Designing a minibinder against a Chloroflexota phosphotyrosine protein phosphatase I domain

The surface covered by the starting binder combined loops carrying an exposed tryptophan with a neighbouring helix rich in glutamate. It belonged to a phosphotyrosine protein phosphatase I domain-containing protein from Chloroflexota, and the binder was a helical miniprotein of 75 residues. Every structure and binding outcome described here was computed, not measured.

Target sequence: MFSVLFVCTGNQFRSPIAAEVFRNQLMQDGRIHEWKVSSAGTWTSNGRRLPAVALELARSFGLDLSGHLTRMIDTSILEEADLVLVMENGHKESIQVEFPFARKKVFLLSQVLEGEASEIPDPSKAIDDAKNIIREMIDMIHKGINNIYLLAEDK

Starting binder: SEASRRAQIAFNRVLSREKRQRLAALMPGENFDLVLEGFGRVYEEAGELGVSSMSVEELARRIQEKVDEIRAERQ

Modelled complex:
């Protein structure tokens, strides 16, 4: 069982969508029973339902996140993860400083999937571009998912 | 950005995890980069001791005022 954790700031857009997309691909590949897939945020409150705009955006990609509850990263969440995938360099650096034990398992998502250290912008800051931002993230996951499979095999 | 990275580290250092979580509940959906920038302005005005002595509710209000000012400056 390999545990992957997707992390963004609010746990409302990027990380819950990335987790659901990855989970769906695992099901299609017949691998879902080998994995634990979850998401969290670096700055959010626990136990909140997603706002309507996030639910509507996810639905436009065929994803139902109505059962998702937000949560903020903590030691327990990070200890359970074998791999932590973040959207921005600020996420990576802040996790590594606050939770030093996790330093070697935190990586930028784009670096793992594409080999390039680009950031995935917060769709809530540029709502006119939100769908394109999320589409690019989803495409990146689909194209690069085998890189994550290889990391799990090396474990 | 480098400035954003440093601001986030300072934010995490000055405010406990509990306070940061409560701030998130008081400022739902706010742009975190603006929150960090607003925090920096409040910190420059009040100092570390001043920020530490504020209630989370007062801190949220002060940060939101700075965020609103920053938005106005950038329009």
């Amino acid at each position: 069982m390999f545990s992957v954790l997707f992390v963004c700031t609010g746990n409302q857009f990027r990380s819950p969508i990335a987790a659901e997309v990855f989970r769906n691909q695992l099901m299609q590949d017949g691998r879902i029973h080998e994995w634990k897939v979850s998401s969290a945020g670096t700055w959010t409150s626990n136990g909140r339902r997603l706002p309507a705009v996030a639910l509507e955006l996810a639905r436009s990609f065929g994803l139902d996140l109505s059962g998702h509850l937000t949560r903020m990263i903590d030691t327990s969440i990070l200890e359970e993860a074998d791999l932590v995938l973040v959207m921005e360099n600020g996420h990576k650096e802040s996790i590594q400083v606050e939770f030093p034990f996790a330093r070697k398992k935190v990586f930028l998502l784009s670096q793992v999937l594409e080999g390039e250290a680009s950031e995935i912008p917060d769709p809530s800051k540029a709502i006119d571009d939100a769908k394109n931002i999320i589409r690019e993230m989803i495409d990146m996951i689909h194209k690069g998912i085998n890189n994550i499979y290889l990391l799990a095999e090396d474990k | 950005s480098e400035a954003s990275r440093r601001a986030q580290i300072a934010f995490n250092r000055v405010l406990s995890r509990e306070k940061r979580q409560r701030l998130a509940a008081l400022m739902p959906g706010e742009n975190f980069d603006l929150v960090l920038e607003g925090f920096g302005r409040v910190y420059e005005e009040a100092g570390e001791l001043g920020v530490s002595s504020m209630s989370v509710e007062e801190l949220a209000r002060r940060i939101q005022e700075k965020v609103d000012e920053i938005r106005a400056e950038r329009q």

At the start, binder F11, L23, A24, F32 and V35 gathered around target W43. Binder R5, R20 and D33 formed salt bridges with target E93, E98 and K125, respectively. All substitutions below were made in the binder, and each variant was built from, and compared with, the best design so far.

Variant 1. Predicted affinity following A24->M turned out lower. In helix 2, the small alanine had rested against target W43 and T44. The methionine variant could not be placed reliably, so its contacts are unknown, although a longer side chain may have crowded this spot. The starting design was kept.

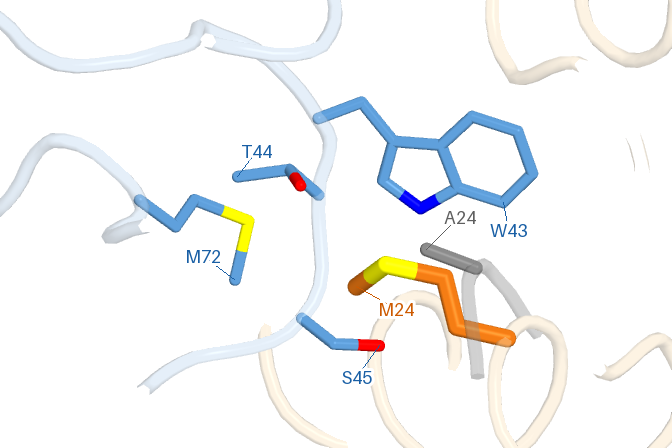
A24->M near target W43, T44, S45 and M72, with the old side chain gray, the new one orange and target residues blue. Throughout, dashed lines are the polar contacts of just the one model drawn; the description keeps to bonds found in a majority of the models.

Variant 2. The Q21->D + D33->Y variant lost affinity in the prediction and was dropped. Binder Q21 had hydrogen-bonded to target N46 and touched target M72, while binder D33 in helix 3 had paired with target K125. Aspartate is shorter than glutamine and tyrosine cannot form a salt bridge, but no dependable pose emerged to show which mattered.

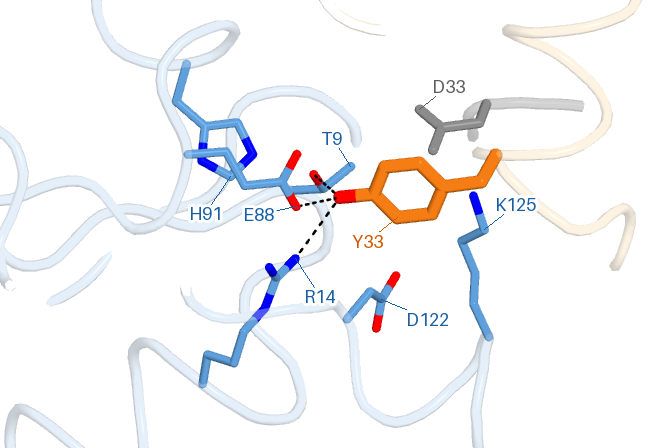
D33->Y with target T9, R14, E88, H91, D122 and K125.

Variant 3. D33->E presumably made the binder inferior to the best design so far in predicted binding. Glutamate preserved the charge that had attracted target K125, adding only a methylene group, yet the complex again could not be modelled with confidence. Charge alone was apparently insufficient, and side-chain length may have mattered. Aspartate stayed.

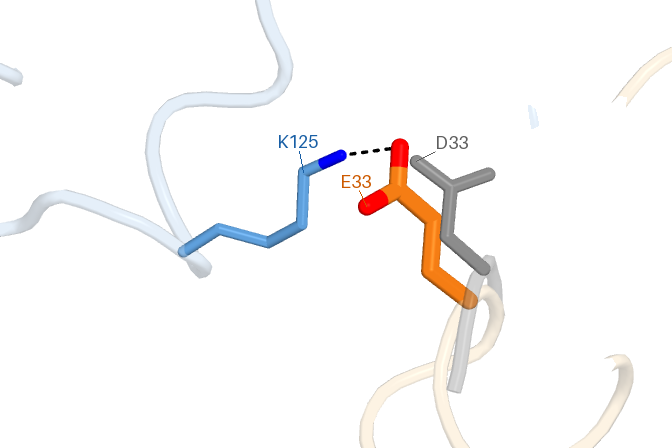
D33->E beside target K125.

Variant 4. With R5->T + R20->Y, the modelled interaction was undermined. The arginines, in helices 1 and 2, had formed salt bridges with target E93 and E98, and the backbone of binder R20 had hydrogen-bonded to target W43. Removing both positive charges plausibly hurt on this acidic surface, though the uncertain pose left that unconfirmed. Neither substitution was kept.

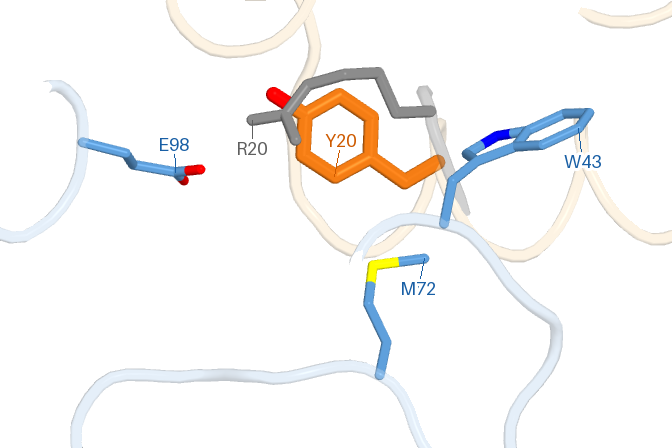
R20->Y near target W43, M72 and E98.

Variant 5. Predicted affinity following F32->M turned out far higher. In helix 3, phenylalanine had lain against target T9 and W43. Methionine contacted target G10, W43 and T44, and its backbone hydrogen-bonded to target Q12, so the flexible chain may have fitted these loops better than a rigid ring. The whole binder also shifted: its S1 and S4 gained hydrogen bonds to target E119 and E88, while its R17 and Q21 lost theirs to target M72 and N46. This became the best design so far.

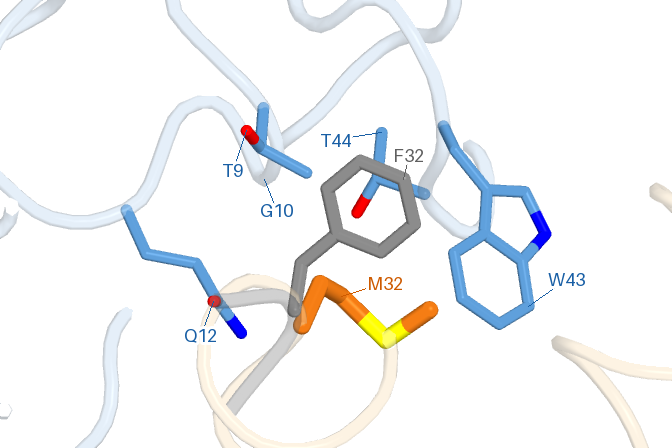
F32->M with target T9, G10, Q12, W43 and T44, the old binder laid onto the new pose.

Variant 6. The N12->V + D68->E variant gained predicted affinity. In helix 1, asparagine had only grazed target S94 and E98, whereas valine settled against target S94 and V97, a natural place for a small nonpolar group. Binder M27 also reached target W43. Position 68, in helix 5, had no lasting contact before or after, making valine the likelier cause, though it was not tested alone. Both substitutions were carried forward.

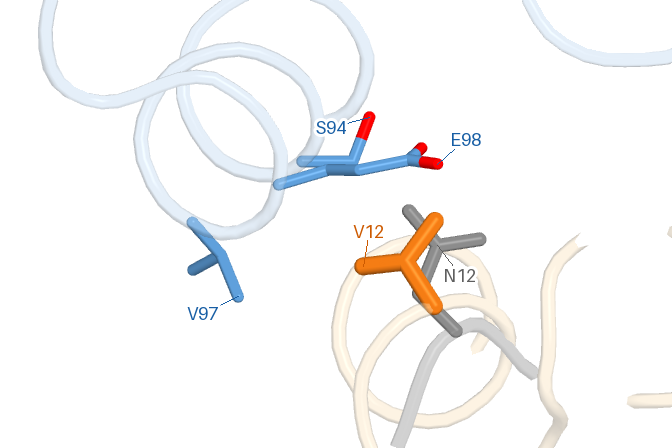
N12->V facing target S94, V97 and E98.

Variant 7. P28->A left the binder about level with the best design so far in predicted binding. This loop proline had brushed target R48, and alanine made similarly faint contact with target S45 and R48. The backbone hydrogen bonds from binder E30 and M32 to target Q12 disappeared without evident cost. Proline was retained.

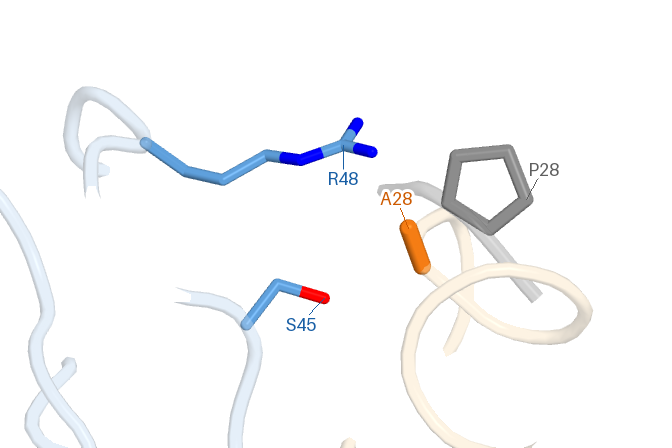
P28->A near target S45 and R48.

Variant 8. With R5->I + L23->Y + E30->D, the modelled interaction was severely undermined. Isoleucine still touched target N89 and E93 but gave up arginine's salt bridge to E93 and its contact with target G90. Binder S1 and S4 also lost their hydrogen bonds. Tyrosine kept leucine's contact with target W43, and aspartate kept the loop's backbone bond to target Q12. The lost charge is a reasonable suspect, although the bulkier tyrosine cannot be excluded. The variant was discarded.

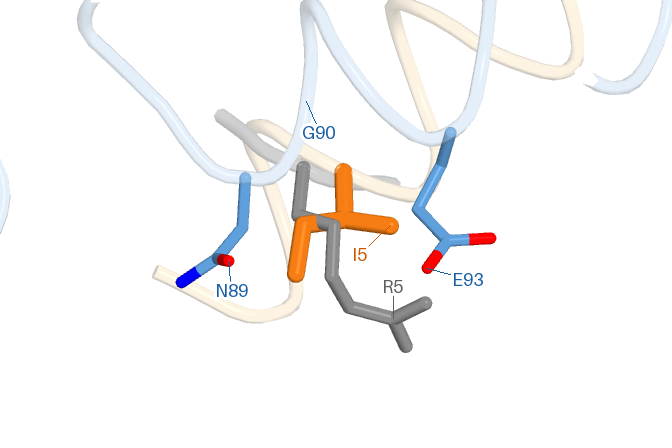
R5->I with target N89, G90 and E93.

Variant 9. Predicted affinity following R5->K + I9->L was essentially unchanged. Lysine reproduced arginine's contacts with target N89, G90 and E93, including the salt bridge, and leucine leaned on target E93 as isoleucine had. Alongside variants 4 and 8, this suggested that position 5 needed a positive charge more than arginine specifically. Neither substitution was adopted.

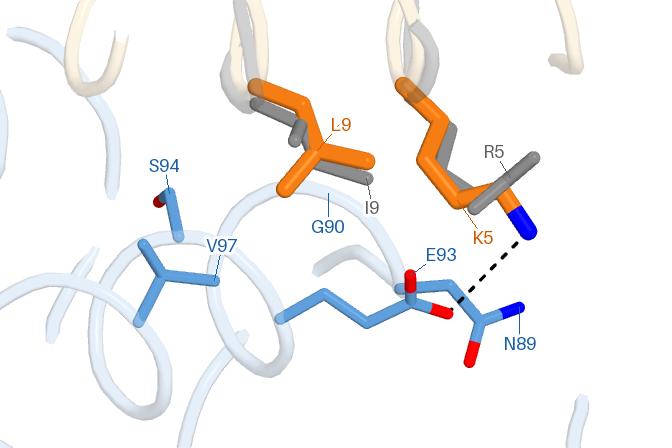
R5->K + I9->L with target N89, G90, E93, S94 and V97.

Variant 10. The R17->S + L36->I variant lost predicted affinity and was set aside. From helix 2, arginine had stretched along target M72 and D74, hydrogen-bonded to the backbone of target I73 and paired with target E98. Serine was too short to do more than graze E98. In helix 3, isoleucine kept leucine's contact with target W43 but not target T9. The more extensive loss at position 17 probably weighed most.

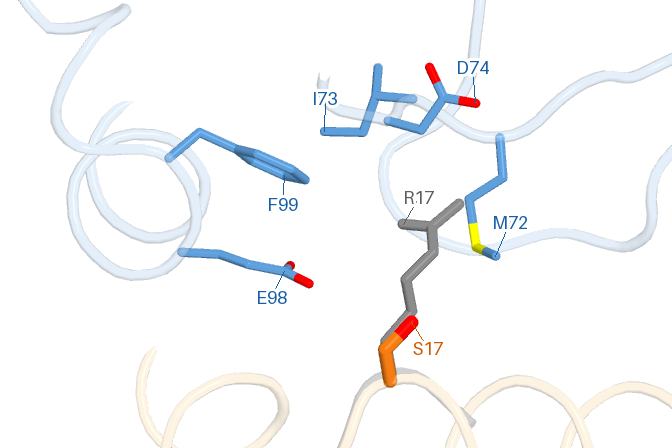
R17->S with target M72, I73, D74, E98 and F99.

Variant 11. R17->Y + A24->I presumably made the binder far inferior to the best design so far in predicted binding. Of arginine's contacts, tyrosine retained only target M72. Isoleucine touched target T44 and S45 as well as W43, but more contact need not mean a better fit. Both positions had featured in earlier setbacks, so lost polar bonds and crowding may each have contributed. Neither change was kept.

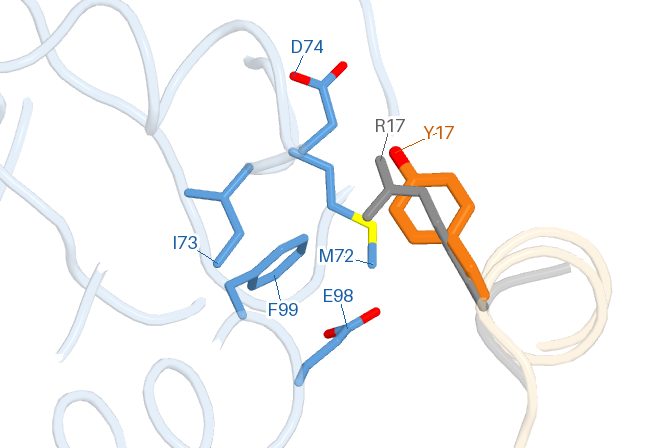
R17->Y with target M72, I73, D74, E98 and F99.

Variant 12. With M27->L + L36->A, the modelled interaction was largely undisturbed. Leucine at loop position 27 lost methionine's contact with target W43, and alanine at 36 only skimmed target T9 and W43. Binder F39 moved against the tryptophan and binder R74 hydrogen-bonded to the backbone of target S124, perhaps compensating. This tolerance of alanine strengthened the suspicion that position 17 explained variant 10. The best design so far stood.

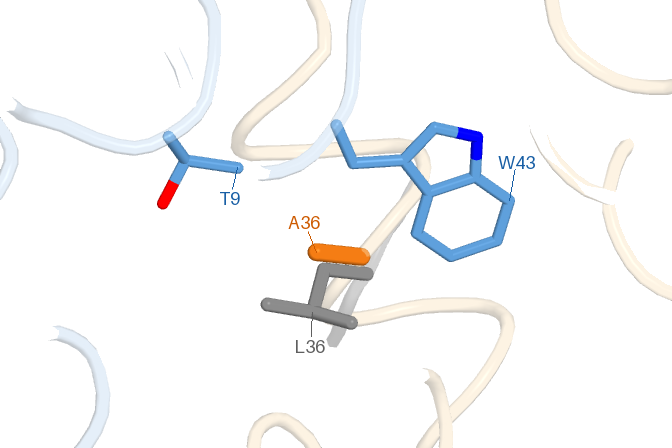
L36->A beside target T9 and W43.

Variant 13. Predicted affinity following Q8->D + K19->T + L36->A turned out lower. In helix 1, glutamine had hydrogen-bonded to target E88 and the backbone of target H91. Aspartate stayed against target G90 but lost those bonds and brought a negative charge close to E88. Position 19 had no steady contact either way, and alanine at 36, here touching target W43, had already been tolerated. Repulsion at position 8 was therefore the likeliest explanation, and the variant was dropped.

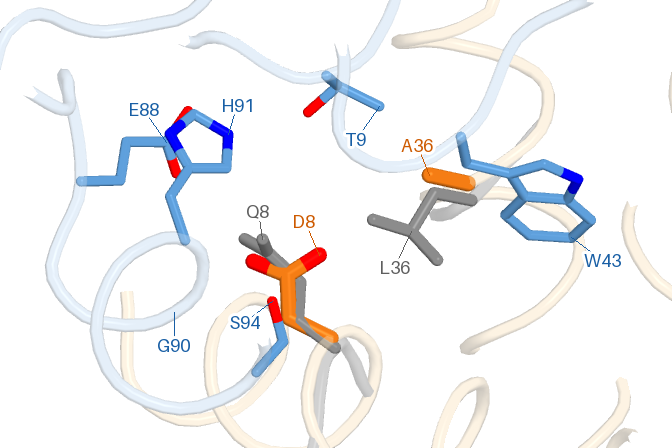
Q8->D + L36->A with target T9, W43, E88, G90, H91 and S94.

Variant 14. The A25->N variant kept roughly the same predicted affinity and was not adopted. In helix 2, alanine had hardly reached target S45, while asparagine hydrogen-bonded to it. Such a bond may gain little at the edge of an interface, where water can satisfy the same groups.

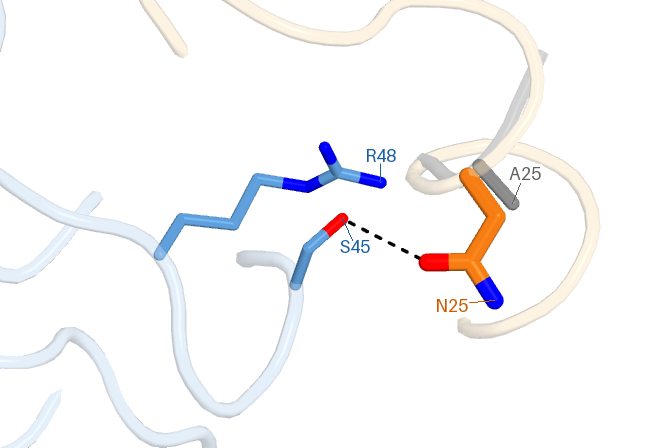
A25->N near target S45 and R48.

Variant 15. F11->I + R20->N left the binder on par with the best design so far in predicted binding. Isoleucine took over phenylalanine's contact with target W43. Asparagine lost the salt bridge to target E98, but kept the backbone hydrogen bond to W43 and also lay against that residue. Neither the ring at position 11 nor the charge at 20 seemed essential here. The substitutions were not carried forward.

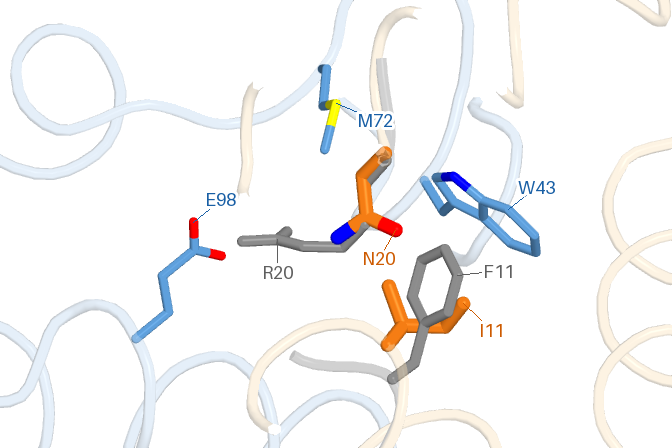
F11->I + R20->N with target W43, M72 and E98.

Variant 16. With F11->L + R13->L + V35->A, the modelled interaction was reinforced. Leucine at 11 and alanine at 35 both still touched target W43, while leucine at 13 lightly met target V97, where arginine had made no steady contact. Binder Q8, I9 and A24 gained contacts with target H91, S94 and T44, respectively, although binder V12 left target V97 and binder R17 lost its salt bridge to target E98. Smaller side chains around the tryptophan may have eased the fit, but no substitution was isolated. All three entered the best design so far.

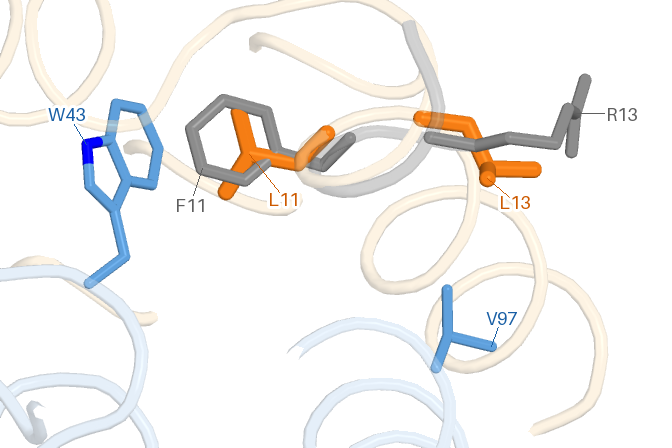
F11->L + R13->L with target W43 and V97.

Variant 17. Predicted affinity following R20->K + Q21->L was about the same. Lysine preserved the backbone bond to target W43 and the salt bridge to target E98, and also rested against target W43 and M72. Leucine touched target M72 as glutamine had. Binder Q8 traded its bonds to target E88 and the H91 backbone for bonds to target T9, T42 and H91 itself. With no clear gain, the variant was left behind.

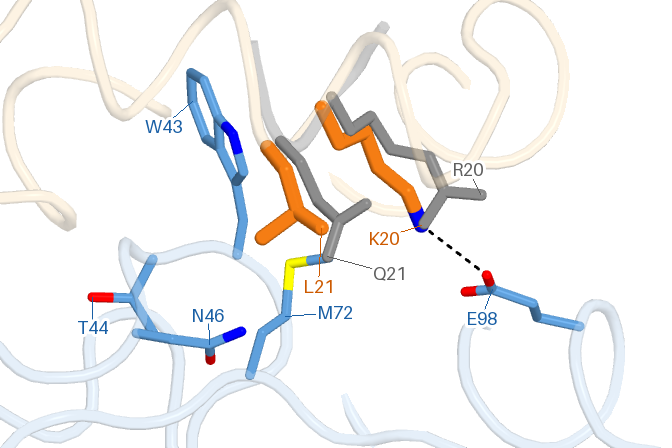
R20->K + Q21->L with target W43, T44, N46, M72 and E98.

Variant 18. The S1->E variant kept its predicted affinity, near enough, and was not adopted. The terminal serine's backbone hydrogen bond to target E119 gave way to a like-charge approach. A mobile chain end can probably accommodate such repulsion more easily than a position within a helix.

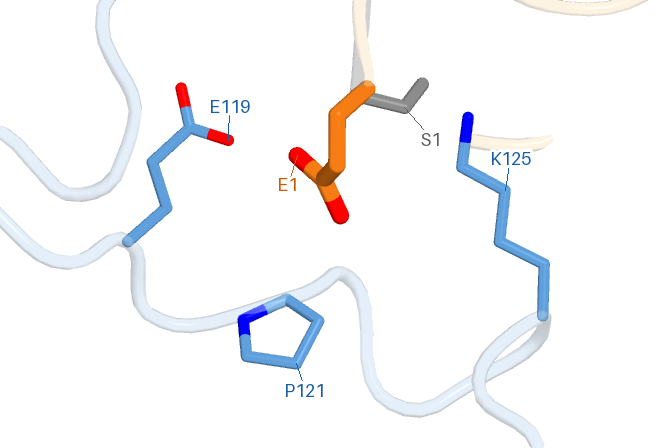
S1->E near target E119, P121 and K125.

The best design overall was variant 16, carrying F11->L + N12->V + R13->L + F32->M + V35->A + D68->E. Its interface was modelled with confidence, and its predicted binding was far better than that of the starting design.

Final binder: SEASRRAQIALVLVLSREKRQRLAALMPGENMDLALEGFGRVYEEAGELGVSSMSVEELARRIQEKVEEIRAERQ

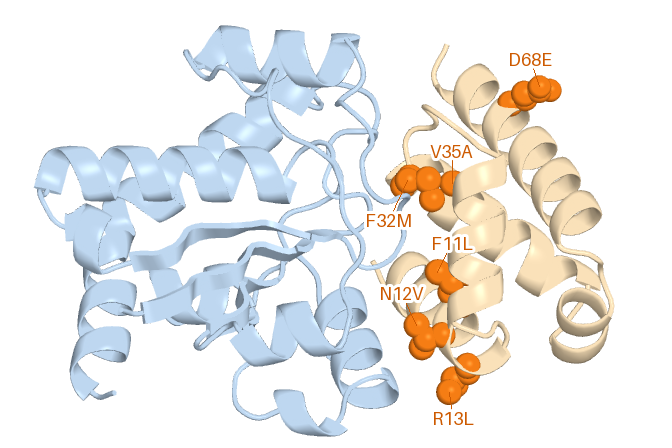
The final complex, with the target pale blue, the binder pale orange and side chains that differ from the start as orange spheres.

The predictions favor a nonpolar cradle around target W43, formed by binder L11, L23, M27, M32, A35, L36 and F39. Flexible methionine at position 32 had the clearest individual support, while positions 11, 35 and 36 accepted smaller side chains. Position 24 appears best left as alanine, since both variants that enlarged it fared worse.

Along the target's acidic helix, the predictions favor arginine or lysine at binder position 5 for target E93, a neutral hydrogen-bonding glutamine at 8 near target E88 and H91, and a small nonpolar residue at 12 against target S94. They also favor arginine at binder position 17, reaching target M72, I73 and D74. Aspartate remains the preferred choice at binder position 33, which finished bonded to target T9 and R14 despite lying near the acidic target E88 and D122.

The changes to avoid, on these predictions, are removing the positive charge at binder position 5, replacing the arginine at 17, placing an acid at 8, and enlarging 24 or 33, although several of these were seen only in combination. Binder positions 1, 25 and 28 tolerated the substitutions tried but offered no predicted gain.